The binder covers a patch of β-sheet, with the adjoining loops and the start of a helix, on the molybdopterin synthase sulfur carrier subunit from Halobacteria.

Target sequence: MYVRCHFFGPLREVVGEKTIEREADPGVTVDSLLTTIADDHPGLEELLFENEELRESMTITRNGKHVIYQDGPDTELEADDDIRVTPSIQGG

Starting minibinder, 83 residues: QRFESARDIVNYLIENGYLTEAMSSSGTPAFQALFNLLDVAERGDMKKFDSAADEAERELERDGLDDLANEAIIPVMEYLAQQ

Co-folded model of the target and the binder:
Amino acid sequence: MYVRCHFFGPLREVVGEKTIEREADPGVTVDSLLTTIADDHPGLEELLFENEELRESMTITRNGKHVIYQDGPDTELEADDDIRVTPSIQGG
Amino acid sequence: QRFESARDIVNYLIENGYLTEAMSSSGTPAFQALFNLLDVAERGDMKKFDSAADEAERELERDGLDDLANEAIIPVMEYLAQQ
């Protein structure tokens, strides 16, 4: 199955692409997908993770719904899901 | 920044130099797509969010507004996280 992961702001610059499409096995989670992508993109792990945990300051939506209202980083993905990742806006 | 409406998002984009008031009233397909995205997010219509986001990004980039295309989604997602 495929999922698409879209990066924005400074994340996009570190990744070097707007969107990464990944073929993934059933049961893939937001956390495991982002970990796999970060392994391939130097600098991304530091932006996304602290102590190997996904930063709570990251805003992540699955098909428009924030993963915090689902299973958080353990949210399981489905075929053709769109995952959007942005850093939180500080000071607002 | 706390965003309570689509207007707050537009104001943020203007204040940060990604958008001008003249652009927001231009009526171009790119701007219509951006406003549709803001409307979809404000209504909470999650079934339409992905297509609206993709269209807004595509249309803005077609018009050479790549910085706005990259940055406009950030306050939208922040608004969704605050709901």
């Amino acid at each position: 199955m495929y999922v698409r992961c879209h990066f924005f702001g400074p994340l996009r610059e570190v990744v070097g692409e707007k969107t990464i499409e990944r073929e993934a096995d059933p049961g893939v989670t937001v956390d495991s997908l982002l970990t796999t992508i970060a392994d391939d993109h130097p600098g991304l792990e530091e932006l996304l993770f602290e102590n190997e945990e996904l930063r709570e300051s990251m805003t992540i939506t699955r098909n428009g719904k924030h993963v915090i209202y689902q299973d958080g980083p353990d949210t399981e993905l489905e075929a053709d899901d769109d995952i959007r990742v942005t850093p939180s806006i500080q000071g607002g | 920044q706390r965003f309570e409406s689509a207007r707050d998002i537009v104001n943020y984009l203007i204040e940060n130099g990604y958008l001008t008031e003249a652009m927001s009233s231009s009526g171009t397909p790119a701007f219509q797509a951006l406003f549709n995205l803001l409307d979809v997010a404000e209504r909470g219509d999650m079934k339409k969010f992905d297509s609206a986001a993709d269209e807004a990004e595509r249309e803005l980039e077609r018009d050479g507004l790549d910085d706005l295309a990259n940055e406009a989604i950030i306050p939208v997602m922040e608004y969704l996280a605050q709901q």

On the target, the sheet presents F8, T59, T61, R84 and T86, bordered by the basic R12 and K18, a loop around G64, and I89 near the C-terminus. The binder meets this surface mainly through helices 4 and 5. All structures are computed, and binding changes reflect a model's assessment of them rather than measurements. Each trial mutates the running best, initially the starting binder.

## Trial 1: E78Q

In this binder, E78Q leaves predicted binding about the same and is not kept. On helix 5, glutamine loses glutamate's hydrogen bond to target S88 but still packs against target I89 and bonds to its backbone. The negative charge appears dispensable.

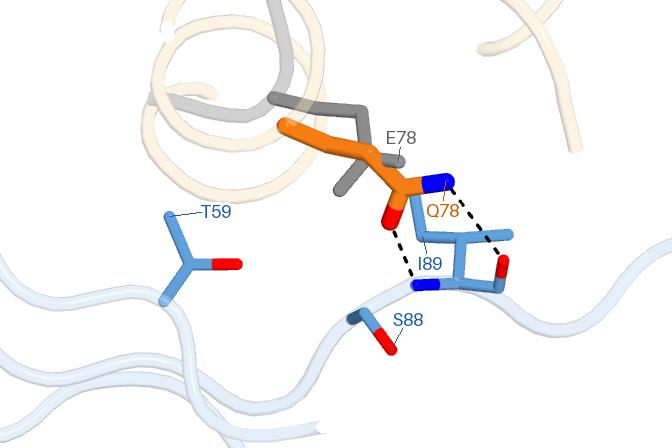
E78Q near target T59, S88 and I89, with the old side chain gray, the new one orange and target residues blue. Dashes in these pictures mark polar contacts in a single prediction; the text follows the consensus of the predictions, so the two can differ.

## Trial 2: E57W

E57W is predicted to render the binder less potent at binding than the running best. On helix 4, E57 forms a salt bridge with target R12, which bulky, neutral tryptophan cannot reproduce. This may explain the decline, although the variant cannot be placed reliably.

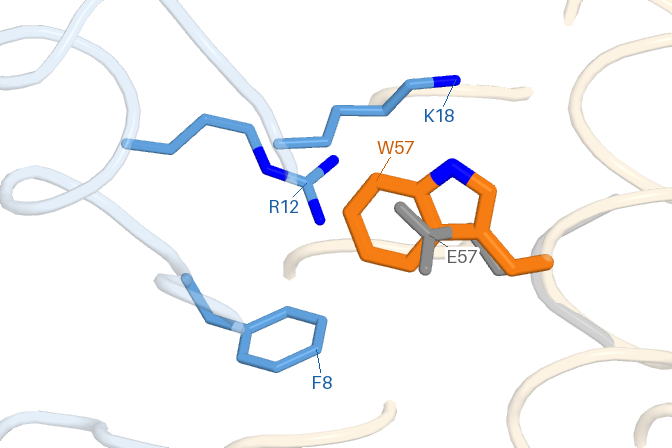
E57W laid onto the earlier design's pose, near target F8, R12 and K18.

## Trial 3: E78R

The computed effect of E78R on target engagement is a large reduction. Glutamate bonds to target S88 and I89, whereas the variant's binding mode is uncertain. Since glutamine is tolerated, arginine's length or positive charge is the likely difficulty.

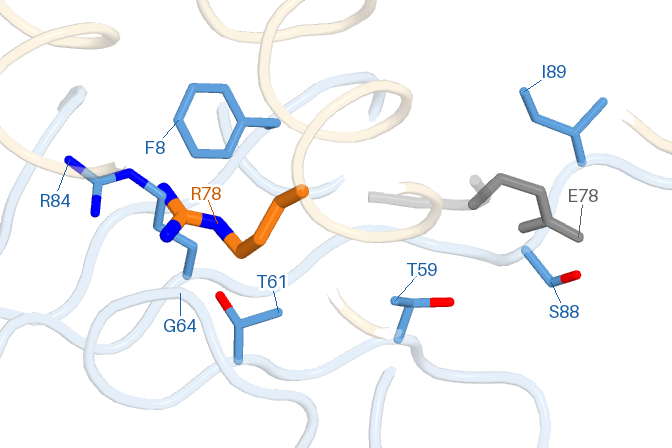
E78R laid onto the earlier design's pose, near target T59, R84, S88 and I89.

## Trial 4: E71M

With E71M, modelled binding improves, and the mutation is carried forward. Both side chains only graze target G9 from helix 5, so their own contacts do not explain the gain. Nearby, binder I74 gains packing against target P87, which may contribute.

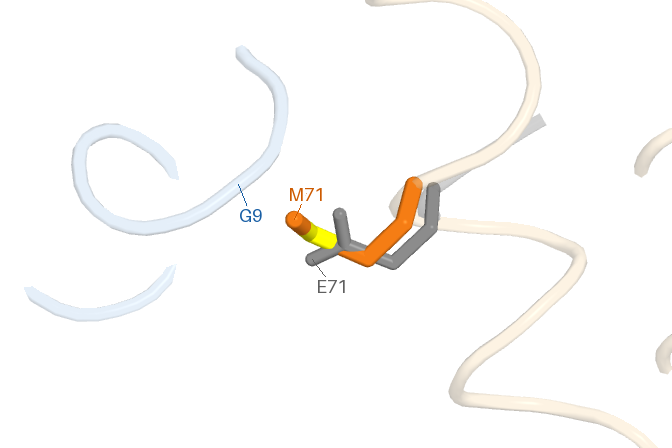
E71M beside target G9.

## Trial 5: L80V

Under L80V, expected affinity goes down. Leucine, late in helix 5, lightly contacts target T61, G64 and Y69, while valine brushes only G64. Binder M77 also loses target I60, although binder E61 gains a salt bridge to target R12. Valine may be too short here.

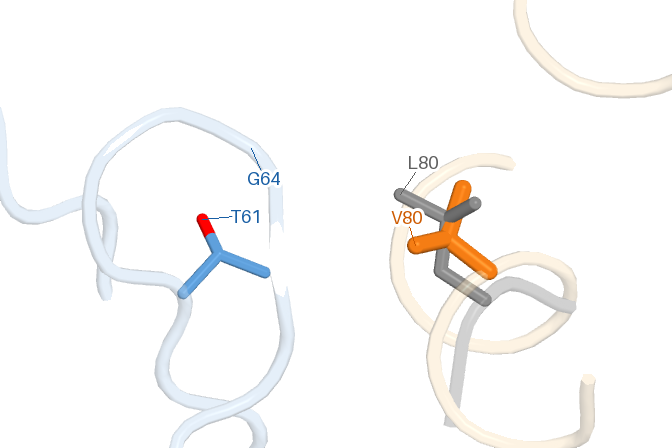
L80V beside target T61 and G64.

## Trial 6: Q1H and M77L

Predicted affinity for the Q1H, M77L variant falls. Neither residue at position 1 holds a stable target contact. From helix 5, M77 spans target T59, I60, T61, R84 and T86, whereas leucine misses T59 and I60. Reduced sheet coverage is a plausible cause, though this trial does not separate the mutations.

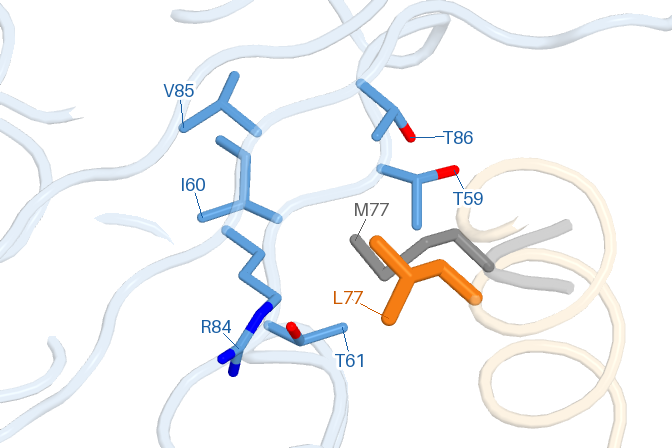
M77L against target T59, I60, T61, R84 and T86.

## Trial 7: L80Y

In this binder, L80Y boosts predicted binding and joins E71M in the running best. Where leucine only skims the surface, tyrosine packs against target T61 and G64 and hydrogen-bonds to the G64 backbone. Binder D50 also gains a bond to that backbone, while binder E78 loses its bond to target S88. A long aromatic side chain with a polar tip seems to suit this loop.

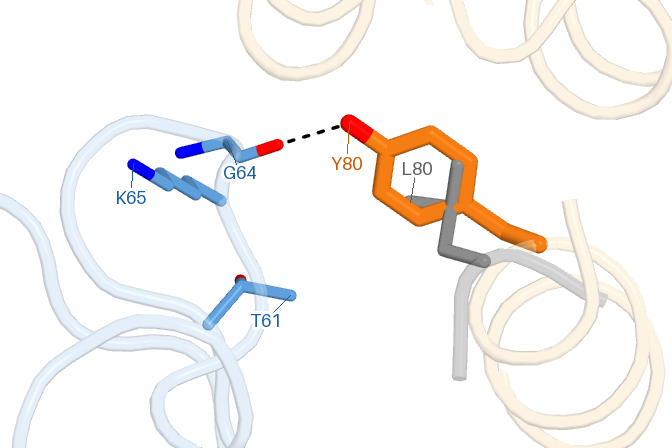
L80Y beside target T61, G64 and K65.

## Trial 8: A53L and Y80L

A53L with Y80L is expected to make the binder far less potent at binding. Position 53, on helix 4, trades a glancing contact with target R84 for packing against target F8. Position 80 loses its hold on target T61 and G64, and helix 4 loses contacts along the G64 loop. Reversing the favorable tyrosine mutation probably contributes.

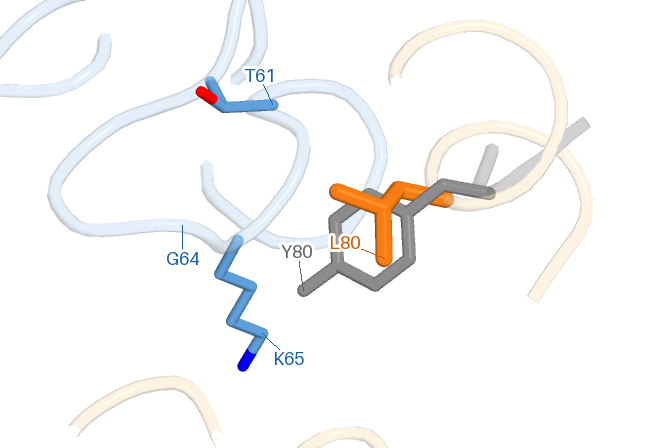
Y80L beside target T61, G64 and K65.

## Trial 9: Y12I and E57D

The joint effect of Y12I and E57D is sharply reduced engagement in the model. Binder Y12, on helix 1, rests against target I89, and binder E57 pairs with target R12. The shorter replacements might reach neither partner, but the variant has no dependable placement to confirm this.

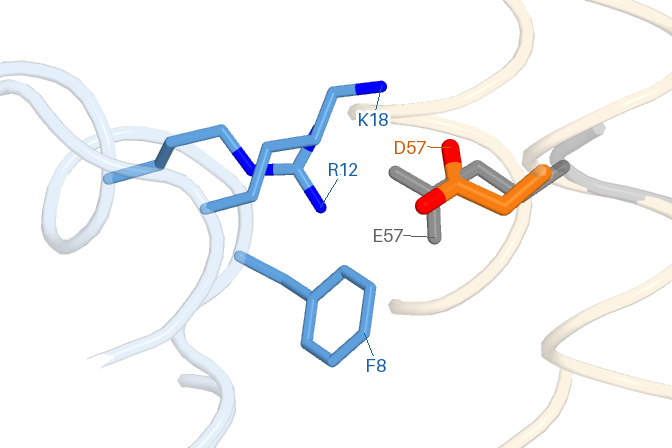
E57D near target F8, R12 and K18.

## Trial 10: M77L

With M77L alone, modelled binding worsens greatly. Leucine keeps methionine's contacts with target R84 and T86 but loses target T59 and T61. Binder Y80 also leaves T61, and binder N70 loses its hydrogen bond to target R12, suggesting that methionine helps seat the whole helix.

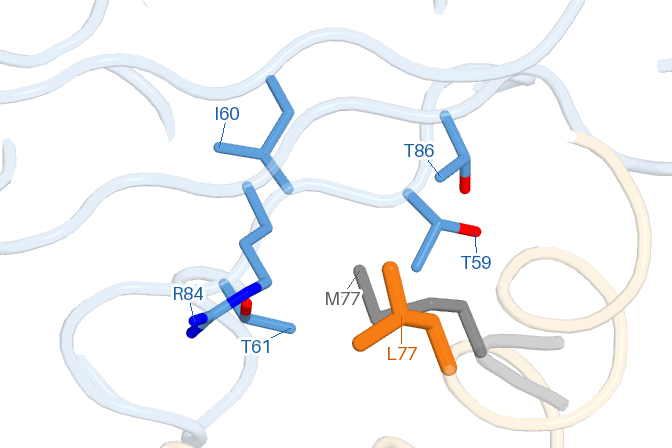
M77L against target T59, T61, R84 and T86.

## Trial 11: R2H and I74M

Under R2H and I74M, computed affinity drops steeply. In the binder's N-terminal loop, histidine loses arginine's packing against target I89 and its bond to that residue's backbone. On helix 5, methionine keeps target P87 and I89 but exchanges target F8 and T86 for G9 and P10. Either the lost loop contact or the shift off the sheet could be responsible.

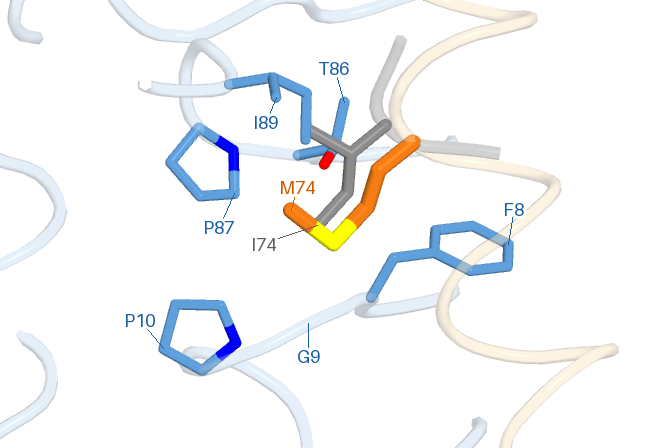
I74M among target F8, G9, P10, T86, P87 and I89.

## Trial 12: R2S and M71L

Predicted affinity for the R2S, M71L variant is much lower. Serine lacks arginine's contacts with target I89, and leucine only grazes target G9, against which M71 packs in the running best. Both replacements are shorter, and their contributions cannot be separated.

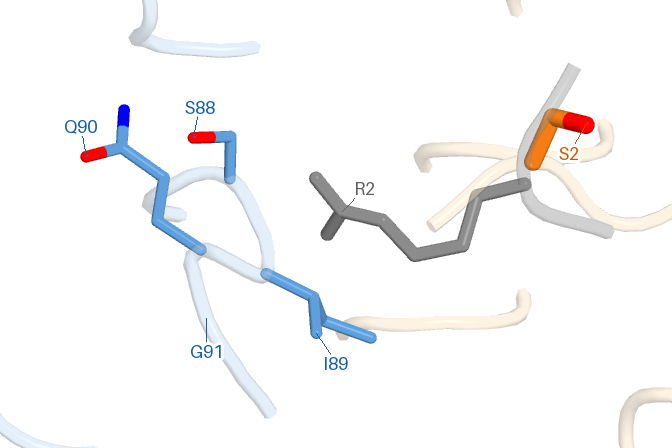
R2S near target S88, I89, Q90 and G91.

## Trial 13: M77L and Y80L

In this binder, M77L with Y80L strongly reduces predicted binding. Position 77 loses target T59, while position 80 loses target T61 and the bond to the target G64 backbone. Leucine is less favored at each position separately, and new contacts elsewhere evidently do not compensate.

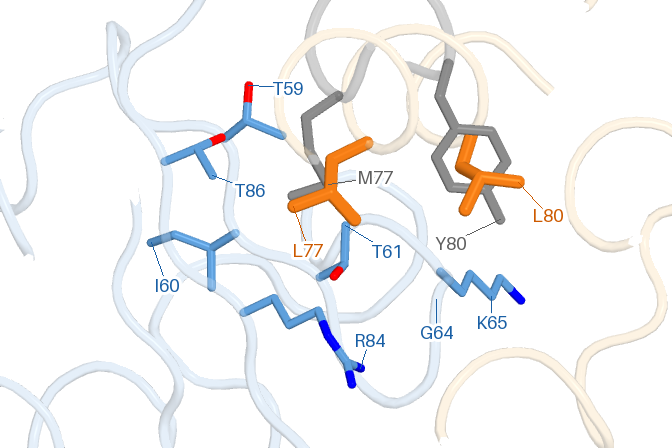
M77L and Y80L against target T59, T61, G64, R84 and T86.

## Trial 14: M77N

M77N is predicted to leave the binder far less potent at binding. Asparagine retains packing against target T59 and T86 and adds a hydrogen bond to T86, but gives up target T61 and R84. The polar bond seems a poor substitute for methionine's broad nonpolar contact.

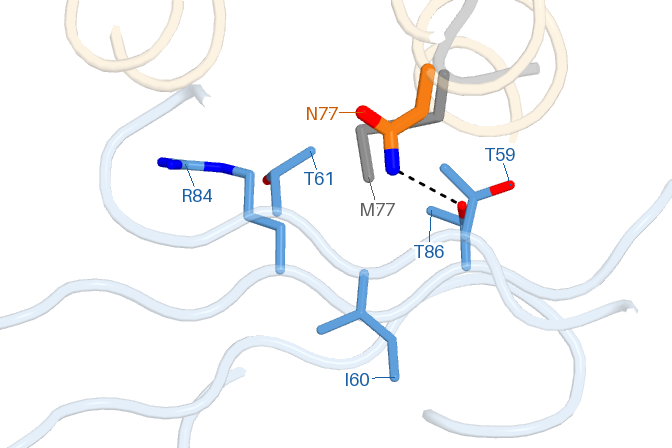
M77N against target T59, T61, R84 and T86.

## Trial 15: M46I and E78Q

The computed effect of M46I with E78Q is improved engagement, and both are carried forward. On helix 4, isoleucine lies against target K65 as methionine does. Glutamine keeps the bond to the target I89 backbone and adds packing against target S88 and I89. That packing may help, but E78Q alone is neutral in the starting binder, so neither mutation can be credited individually.

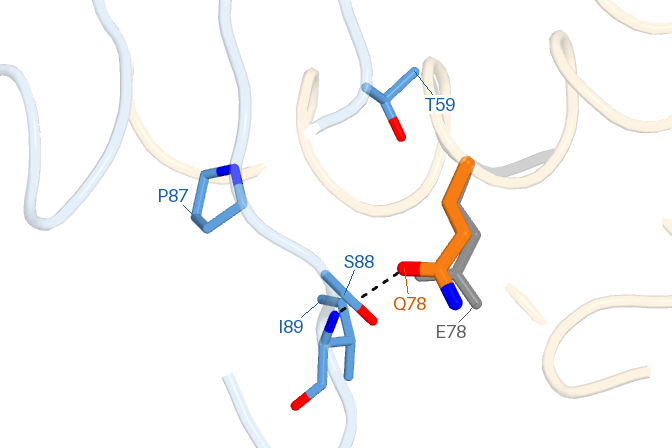
E78Q near target T59, P87, S88 and I89.

## Trial 16: R2P and F49V

With R2P and F49V, modelled binding worsens markedly. Proline loses what is now only a faint contact with target I89, while valine on helix 4 still meets target G64. Binder M77 loses target T59 and R84, and binder E57 loses its salt bridge to target K18. The cost may therefore be indirect, despite new N-terminal contacts with target G91.

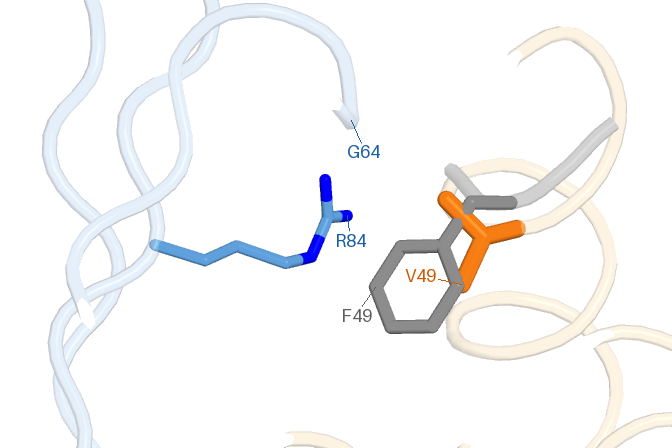
F49V near target G64 and R84.

## Trial 17: M77F

Under M77F, expected affinity falls sharply. Phenylalanine keeps target T59, R84 and T86 but misses T61, and the bridge from binder E57 to target K18 disappears. Hydrophobicity alone seems insufficient, perhaps because a rigid ring follows the sheet less closely than flexible methionine.

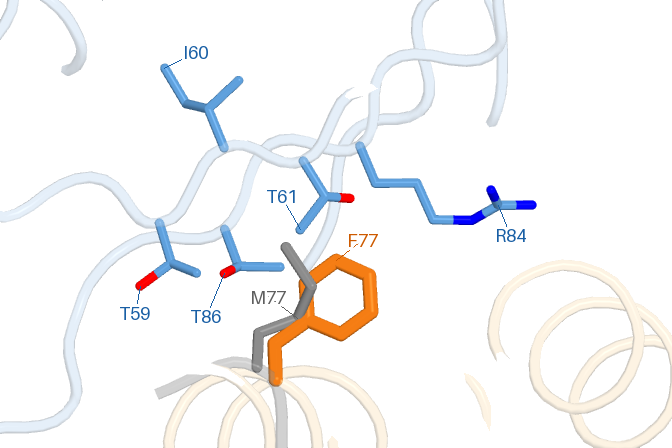
M77F against target T59, T61, R84 and T86.

## Trial 18: R2D and I73V

Predicted affinity for the R2D, I73V variant goes down substantially. Beforehand, binder R2 brushes target I89, and I73 on helix 5 packs against target F8. Charge reversal or the smaller hydrophobic side chain could matter, but the variant's position is too uncertain for contacts to decide.

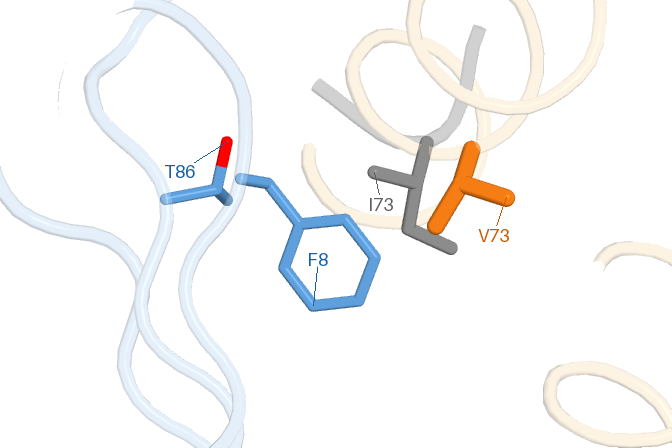
I73V near target F8 and T86.

## Trial 19: F3Y and D50I

In this binder, F3Y with D50I greatly reduces predicted binding. In the N-terminal loop, tyrosine only skims target I89, where phenylalanine packs. On helix 4, isoleucine removes a like-charge pairing with target D82 but forfeits the salt bridge to target R84 and the bond to the target G64 backbone. These losses may outweigh any relief of repulsion, though neither mutation is isolated.

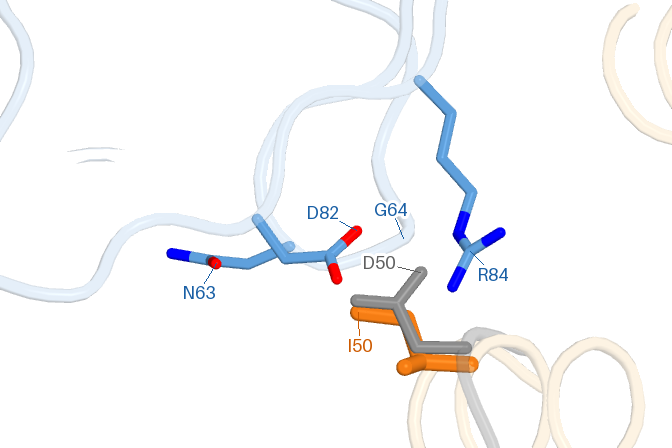
D50I among target N63, G64, D82 and R84.

## Final design and target preferences

The overall best design carries M46I, E71M, E78Q and L80Y. It is predicted to bind far better than the start, with a confidently modelled interface.

Final sequence: QRFESARDIVNYLIENGYLTEAMSSSGTPAFQALFNLLDVAERGDIKKFDSAADEAERELERDGLDDLANMAIIPVMQYYAQQ

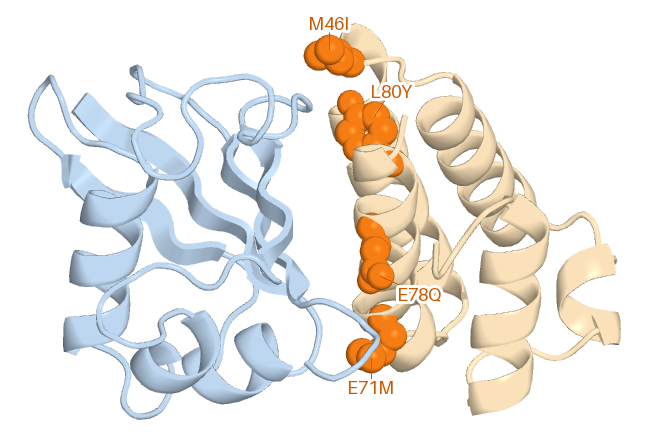
The final complex, with the target pale blue, the binder pale orange and side chains that differ from the start as orange spheres.

The predictions favor a helix 5 that covers the target's sheet with closely fitting side chains. The clearest preferences are flexible methionine at 77, across target T59, T61, R84 and T86, and tyrosine at 80, reaching the target G64 backbone. Methionine is also preferred to glutamate at 71. Binder I73 and I74 cover target F8, while binder F3, Y12, P75 and Q78 surround target I89, although their individual importance is less certain.

On helix 4, the favored design places hydrophobic I46 and F49 against the target's G64 loop and acidic side chains opposite basic ones: binder D50 and D54 at target R84, E57 at target R12 and K18, and E61 at target K18.

The predictions disfavor leucine, asparagine or phenylalanine at binder position 77, smaller aliphatic residues at 80, arginine at 78 and tryptophan at 57. Replacing R2, F49 or D50 also warrants caution, although that evidence comes only from paired mutations.